Designing a nanobody against a mussel CUB domain

A phenylalanine on a largely hydrophobic strand marks this site on a CUB domain-containing protein from Mytilus galloprovincialis. All structures and binding outcomes here are computed, not measured.

Target: MSPNYPSNYYDNAVISWSHRTDEGRRFVILAIVIDLEETFDWLKVYHRPDKITELASWTGTLYSENVYSRDNYVYIEFTSDGSRTSMGFQIVVFPE

Starting nanobody: EVQLVESGGGLVQPGGSLRLSCAASGRTFSLLMMAWFRQAPGQEREFVAGIILLTGKPLYADSVRGRFTNSRDNSKNTLYLQMNSLRAEDTAVYYCAAADDHVVMMAEDSGDFDYWGQGTLVTVSS

Predicted complex (target, then binder):
């Protein structure tokens, strides 16, 4: 599900998650459900917080998507153009 | 609210097999994932195996991959862990856990699981 925002929430919401595991392992990022306002709300997966290398970009309605990190670190970011929806996303991160 | 009850622990010799059960009851429809964690004396609780309920996708810790298998009884809302080729290092209290609707969860992080059983002891000893 998407994060809960208060009703007087900022116009350009950004929430992020970062994960690190042991060297030699990598993450699978499992998008169980994506249900976002297409093109306005995005869930993106990056190699690093500098956002130079994008690994995945999800918007609209998607099920059972996945992507692998390049190494033992991953950065995940949700952005919204200032609107909240009651629909959202569920992501499971797992080192393999 | 969800209640989890483990069973099936016991004493087994190295190389042996054991099957753990976790019966889930209550409002289980919103669960994202069920999993097994274990805790040996003096150690932190560690992820063993899990299953994403919507898709049925199993996840396994590297230490148990190929030896342990998750399965689920569709009619009984019960998660099973079949443990084969058991080793002394598998000795631990095994806990069933379940996670409610998280937006982003780390499947190996016990802090991301909302419901826990009481634990069942598995001892692998000659």
């Amino acid at each position: 599900m998407s994060p809960n925002y208060p009703s007087n929430y900022y116009d350009n919401a950004v929430i992020s998650w970062s994960h690190r595991t042991d060297e030699g392992r990598r993450f699978v990022i499992l998008a169980i459900v994506i249900d976002l306002e297409e093109t306005f709300d995005w869930l993106k997966v990056y190699h690093r917080p500098d956002k130079i290398t994008e690994l995945a970009s999800w918007t609209g309605t998607l099920y059972s998507e996945n992507v692998y990190s390049r190494d033992n670190y991953v950065y995940i970011e949700f952005t919204s153009d200032g609107s909240r929806t009651s629909m959202g996303f569920q992501i499971v991160v797992f080192p393999e | 609210e969800v209640q989890l009850v483990e069973s099936g622990g016991g004493l087994v010799q190295p190389g042996g097999s054991l099957r753990l059960s976790c019966a889930a009851s209550g409002r289980t429809f919103s669960l994202l994932m069920m999993a097994w964690f274990r805790q040996a004396p003096g150690q932190e609780r560690e992820f063993v195996a899990g299953i994403i309920l919507l898709t049925g996708k199993p996840l396994y810790a590297d230490s148990v991959r190929g030896r342990f298998t998750n399965s689920r009884d569709n009619s009984k809302n019960t998660l099973y862990l079949q443990m084969n080729s058991l080793r002394a290092e598998d000795t631990a209290v095994y806990y069933c856990a379940a996670a409610d609707d998280h937006v982003v969860m780390m499947a190996e992080d016990s802090g991301d699981f909302d419901y826990w059983g009481q634990g069942t002891l598995v001892t692998v000893s000659s």

Numbering is sequential along each chain, not by an antibody scheme. The phenylalanine is target Phe94, initially surrounded by binder Phe47, Leu59, Ala107 and Glu108. The binder's CDR3 runs alongside its strand, making backbone hydrogen bonds with target Ile91 and Val93. Each design modifies the best design so far and is compared with it.

1. Problem: What does H102G do in CDR3? Solution: The design is predicted to bind worse and is dropped. Histidine and glycine both only graze target Phe89 and Gln90, so contacts do not explain the loss. Glycine may make the loop too flexible.

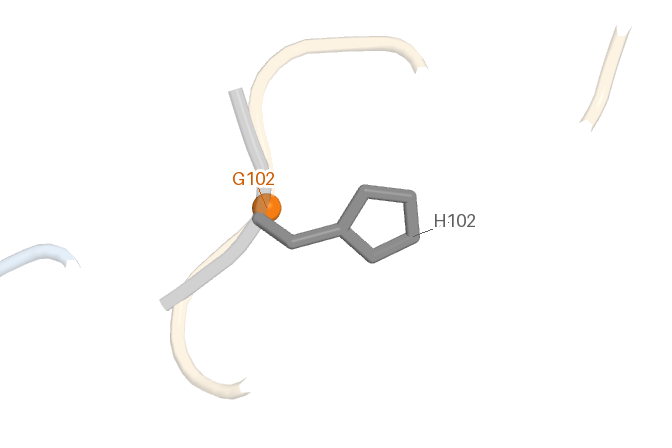
H102G, with no target residue near enough to draw; close-ups show old side chains in gray, new ones in orange and target residues in blue. Dashes in these pictures mark polar contacts in a single prediction; the discussion ignores those that don't recur across predictions.

2. Problem: How does V103N/V104L fare in CDR3? Solution: It is predicted to bind better and becomes the best design so far. Like valine, Asn103 touches target Phe89 and hydrogen-bonds through its backbone to Ile91, but it adds packing on Tyr5 and Met87 and hydrogen bonds to the Met87 and Phe89 backbone. Leu104 keeps target Trp17 and Ile91 and also reaches Ile76 and Val93. Either substitution could account for the gain.

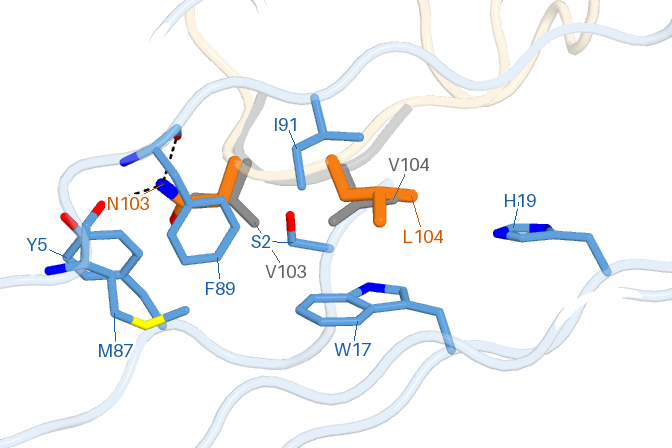
V103N/V104L beside target Tyr5, Trp17, Met87, Phe89 and Ile91.

3. Problem: Does branching matter in the CDR3 substitution L104I? Solution: The predicted effect is neutral, and leucine stays. Isoleucine retains target Trp17, Ile76 and Ile91 while trading Val93 for Phe89. This greasy patch seems to accept either shape.

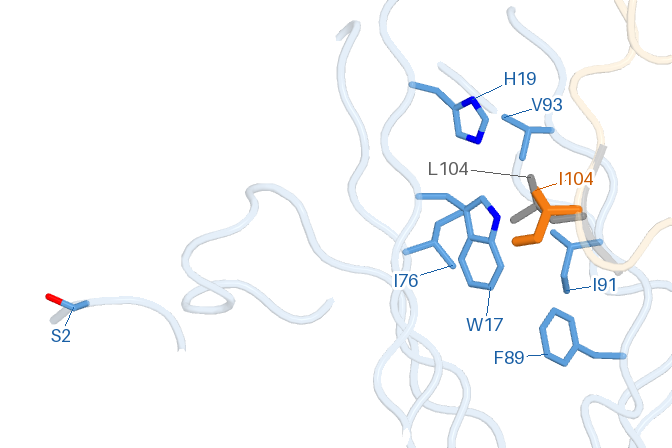
L104I among target Trp17, Ile76, Phe89, Ile91 and Val93.

4. Problem: What follows from enlarging a CDR3 side chain with A107I? Solution: The design scores far below the best so far and is discarded. Isoleucine keeps alanine's backbone bond to target Val93 and adds packing on Val92 and Phe94, but binder Ile52 and Met105 lose contact with Val92. The extra bulk probably crowds its neighbours.

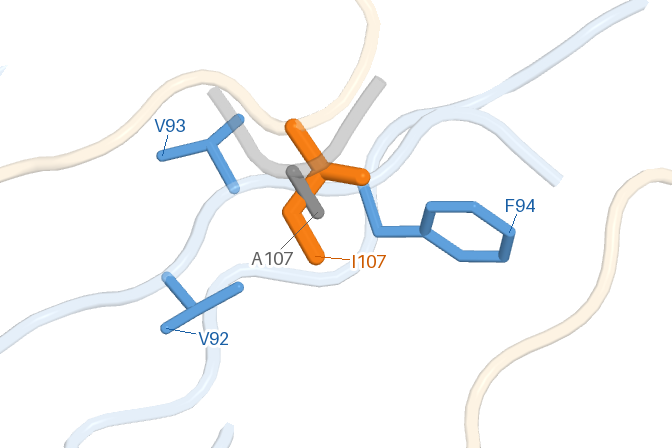
A107I beside target Val92, Val93 and Phe94.

5. Problem: What about M105L, midway along CDR3? Solution: It is expected to enhance affinity and is carried forward. Both residues pack on target Val92 and make backbone bonds with Ile91 and Val93. Nearby contacts shift, with binder Phe47 and Ala107 regaining target Phe94. The less flexible leucine may settle more readily against the strand.

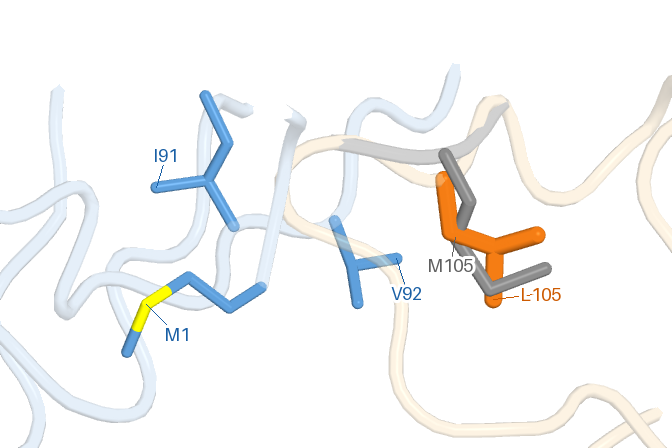
M105L near target Met1, Ile91 and Val92.

6. Problem: How does an amide compare in the CDR2 substitution L59Q? Solution: It is predicted to be deleterious, so leucine remains. Glutamine still lies against target Phe94, while binder Lys57 loses target Leu30 and binder Glu108 loses Phe94. A polar group is probably a poorer cover for the aromatic ring.

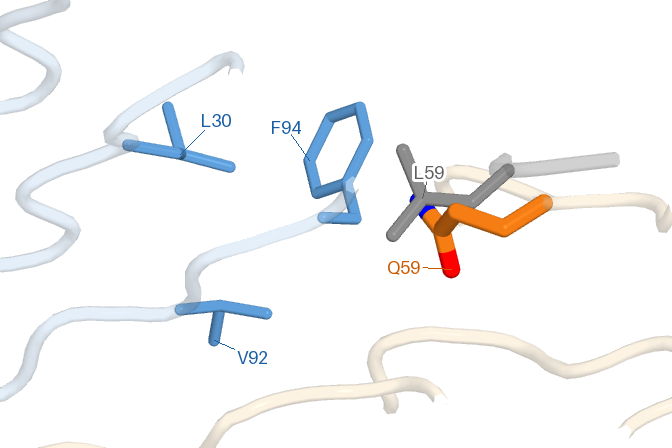
L59Q near target Leu30, Val92 and Phe94.

7. Problem: What happens when I52V removes a carbon from CDR2? Solution: The design scores level with the best so far, which is retained. Isoleucine touches target Ile32 and Val92, whereas valine reaches only Ile32. Binder Leu32 and Leu105 still cover Val92, perhaps making that contact dispensable.

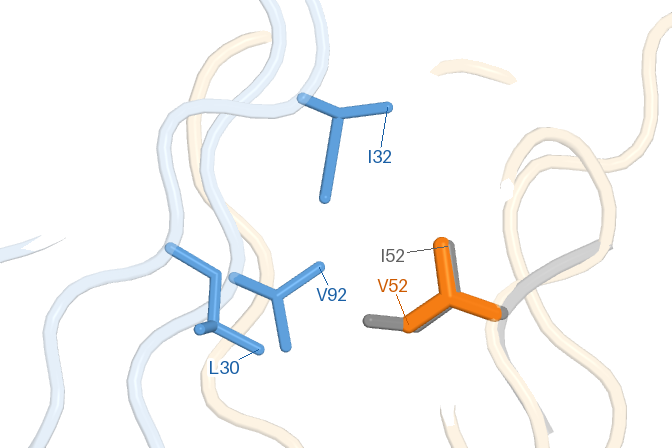
I52V near target Leu30, Ile32 and Val92.

8. Problem: What does L32P/L59D do across CDR1 and CDR2? Solution: The predicted effect is negative, and the pair is dropped. Binder Pro32 keeps leucine's contact with target Gln90 but loses Val92. Asp59 puts a charge against target Phe94, and binder Arg65 comes close to the like-charged target Arg25. Polarity at 59 may again be costly, though the proline could also contribute.

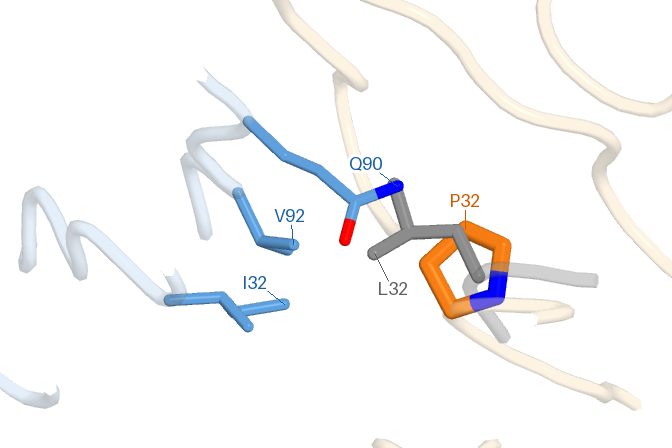
L32P near target Ile32, Gln90 and Val92.

9. Problem: How does M106L fare in CDR3? Solution: Predicted binding is essentially unchanged, and methionine stays. It spans target His19, Phe27, Val93 and Pro95, while the shorter leucine touches only His19 and Val93. The extra reach apparently adds little.

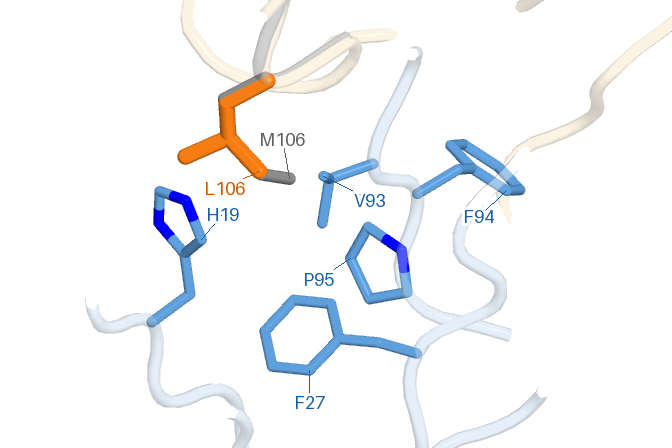
M106L among target His19, Phe27, Val93 and Pro95.

10. Problem: What is the effect of A107K in CDR3? Solution: The design is predicted to bind far worse and is set aside. Alanine bonds to the target Val93 backbone and nestles against Phe94; with lysine, the complex cannot be modelled reliably. As with isoleucine, size is a plausible cause, here compounded by charge.

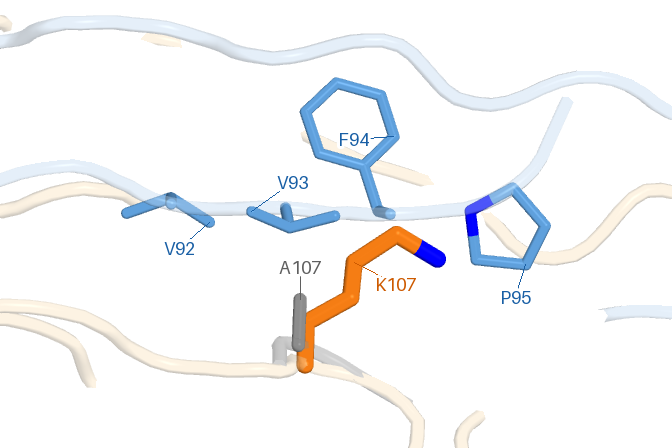
A107K beside target Val92, Val93, Phe94 and Pro95.

11. Problem: What comes of L31N/M106L, in CDR1 and CDR3? Solution: The pair is predicted to be neutral and is not adopted. Neither leucine nor asparagine at 31 holds a lasting target contact, and Leu106 again gives up target Phe27 and Pro95 without evident cost.

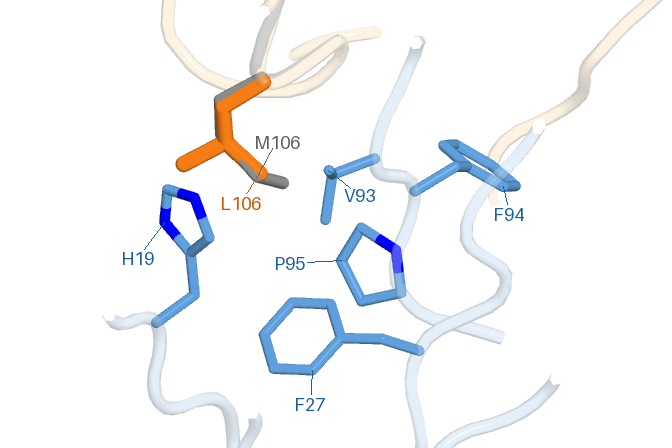
M106L beside target His19, Phe27, Val93 and Pro95.

12. Problem: What does restricting the CDR3 backbone with S110P do? Solution: No real change in affinity is expected, so serine stays. Neither residue steadily touches the target. The salt bridge from binder Asp62 to target Arg25 disappears, suggesting that it contributes little.

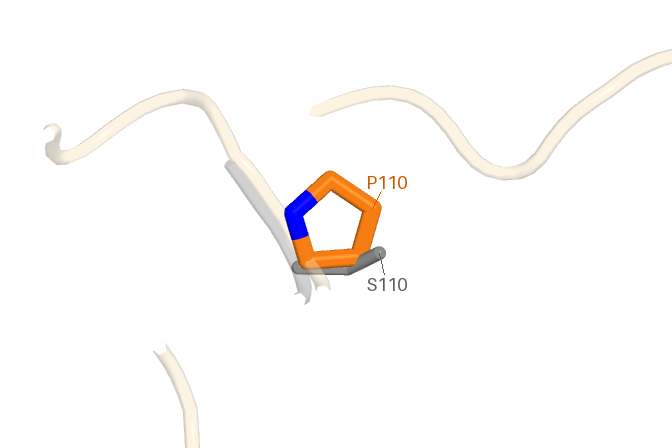
S110P, with no target residue close enough to draw.

13. Problem: How does M106L/D112E compare, with both substitutions in CDR3? Solution: It scores about the same and is not kept. Leu106 again retains only target His19 and Val93. Neither acid at 112 engages the target consistently, so length there probably matters little.

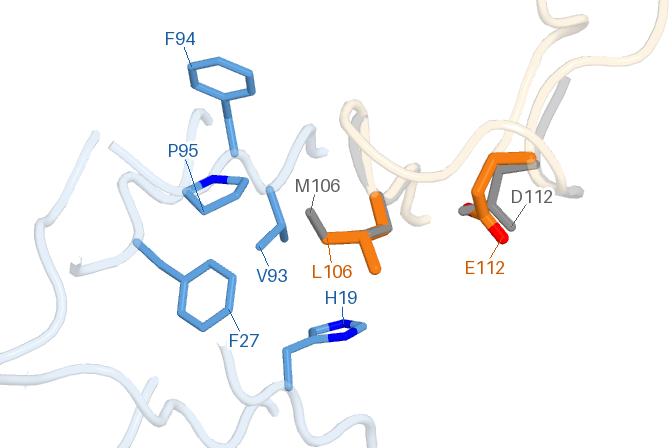
M106L/D112E, with target His19, Phe27, Val93 and Pro95 drawn.

14. Problem: What if N103G/E108D shortens two CDR3 residues? Solution: The predicted effect is neutral, leaving the best design so far in place. Gly103 loses asparagine's contacts with target Met87 and Phe89 but keeps the backbone bond to Ile91. Asp108 still packs on target Phe94 and Pro95 but loses glutamate's salt bridge to Arg25. These polar contacts may gain little over contact with water, although opposing effects could cancel.

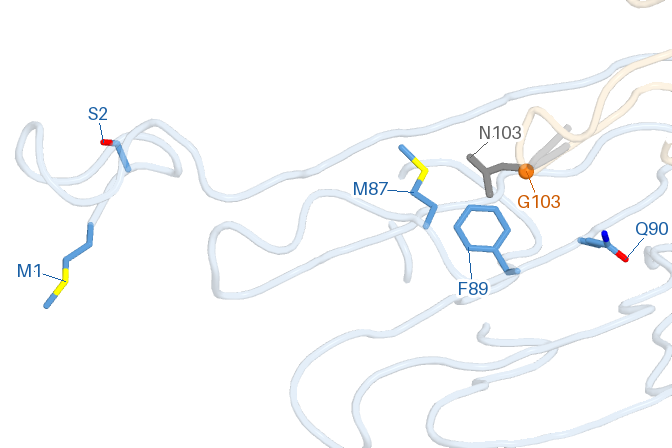
N103G near target Met87, Phe89 and Gln90.

15. Problem: What does L31N do alone in CDR1? Solution: It is predicted to bind about as well, and leucine is retained. Neither side chain has a stable target partner, which probably explains the indifference to polarity.

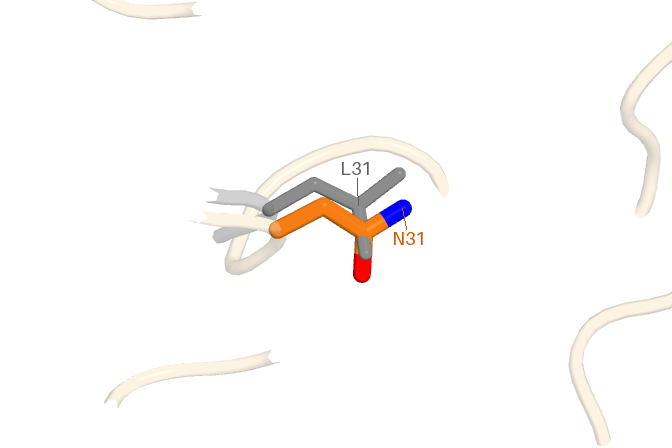
L31N, with no target residue within drawing range.

16. Problem: What results from L54S/L105D, in CDR2 and CDR3? Solution: The pair is expected to reduce affinity sharply and is rejected. Ser54 barely reaches target Ile32, which leucine covered. Asp105 gains a hydrogen bond to target His19 and keeps the backbone bond to Val93, but loses the one to Ile91 and the packing on Val92. Lost hydrophobic cover and disturbed strand pairing are likely causes, though the two substitutions cannot be separated.

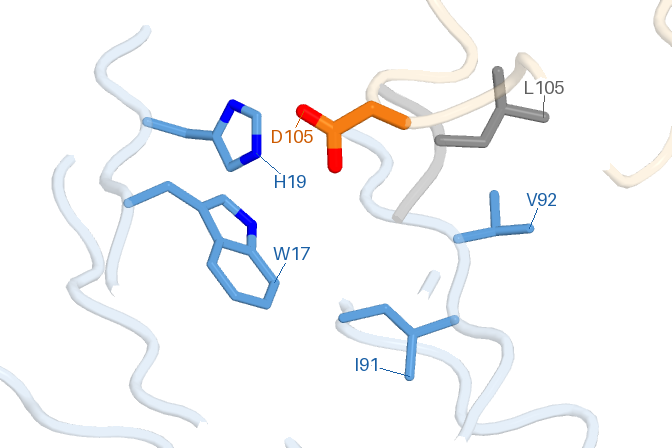
L105D near target Trp17, His19, Ile91 and Val92.

The best design overall is design 5, carrying V103N/V104L/M105L. It is predicted to bind far better than the starting nanobody, with a confidently modelled interface.

Final nanobody: EVQLVESGGGLVQPGGSLRLSCAASGRTFSLLMMAWFRQAPGQEREFVAGIILLTGKPLYADSVRGRFTNSRDNSKNTLYLQMNSLRAEDTAVYYCAAADDHNLLMAEDSGDFDYWGQGTLVTVSS

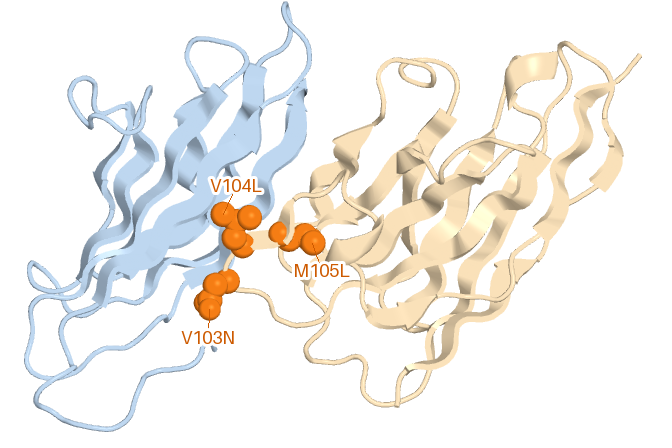
The final complex, with the target pale blue, the binder pale orange and side chains that differ from the start as orange spheres.

The predictions favor a binder whose residues 103, 105 and 107 pair through their backbone with target Ile91 and Val93, flanked by hydrophobic side chains. They favor leucine or isoleucine at 104 against target Trp17, leucine at 105 over Val92, methionine or leucine at 106 against His19 and Val93, and a small alanine at 107. In CDR2, leucine suits 59 against target Phe94, while aliphatic residues at 52 and 54 cover Ile32. Binder positions 31, 110 and 112 tolerate the changes tried, and individual salt bridges to target Arg25 appear optional. The predictions argue against bulk at 107, polarity at 59 and glycine at 102, and, from paired substitutions only, counsel caution with proline at 32, serine at 54 and aspartate at 105.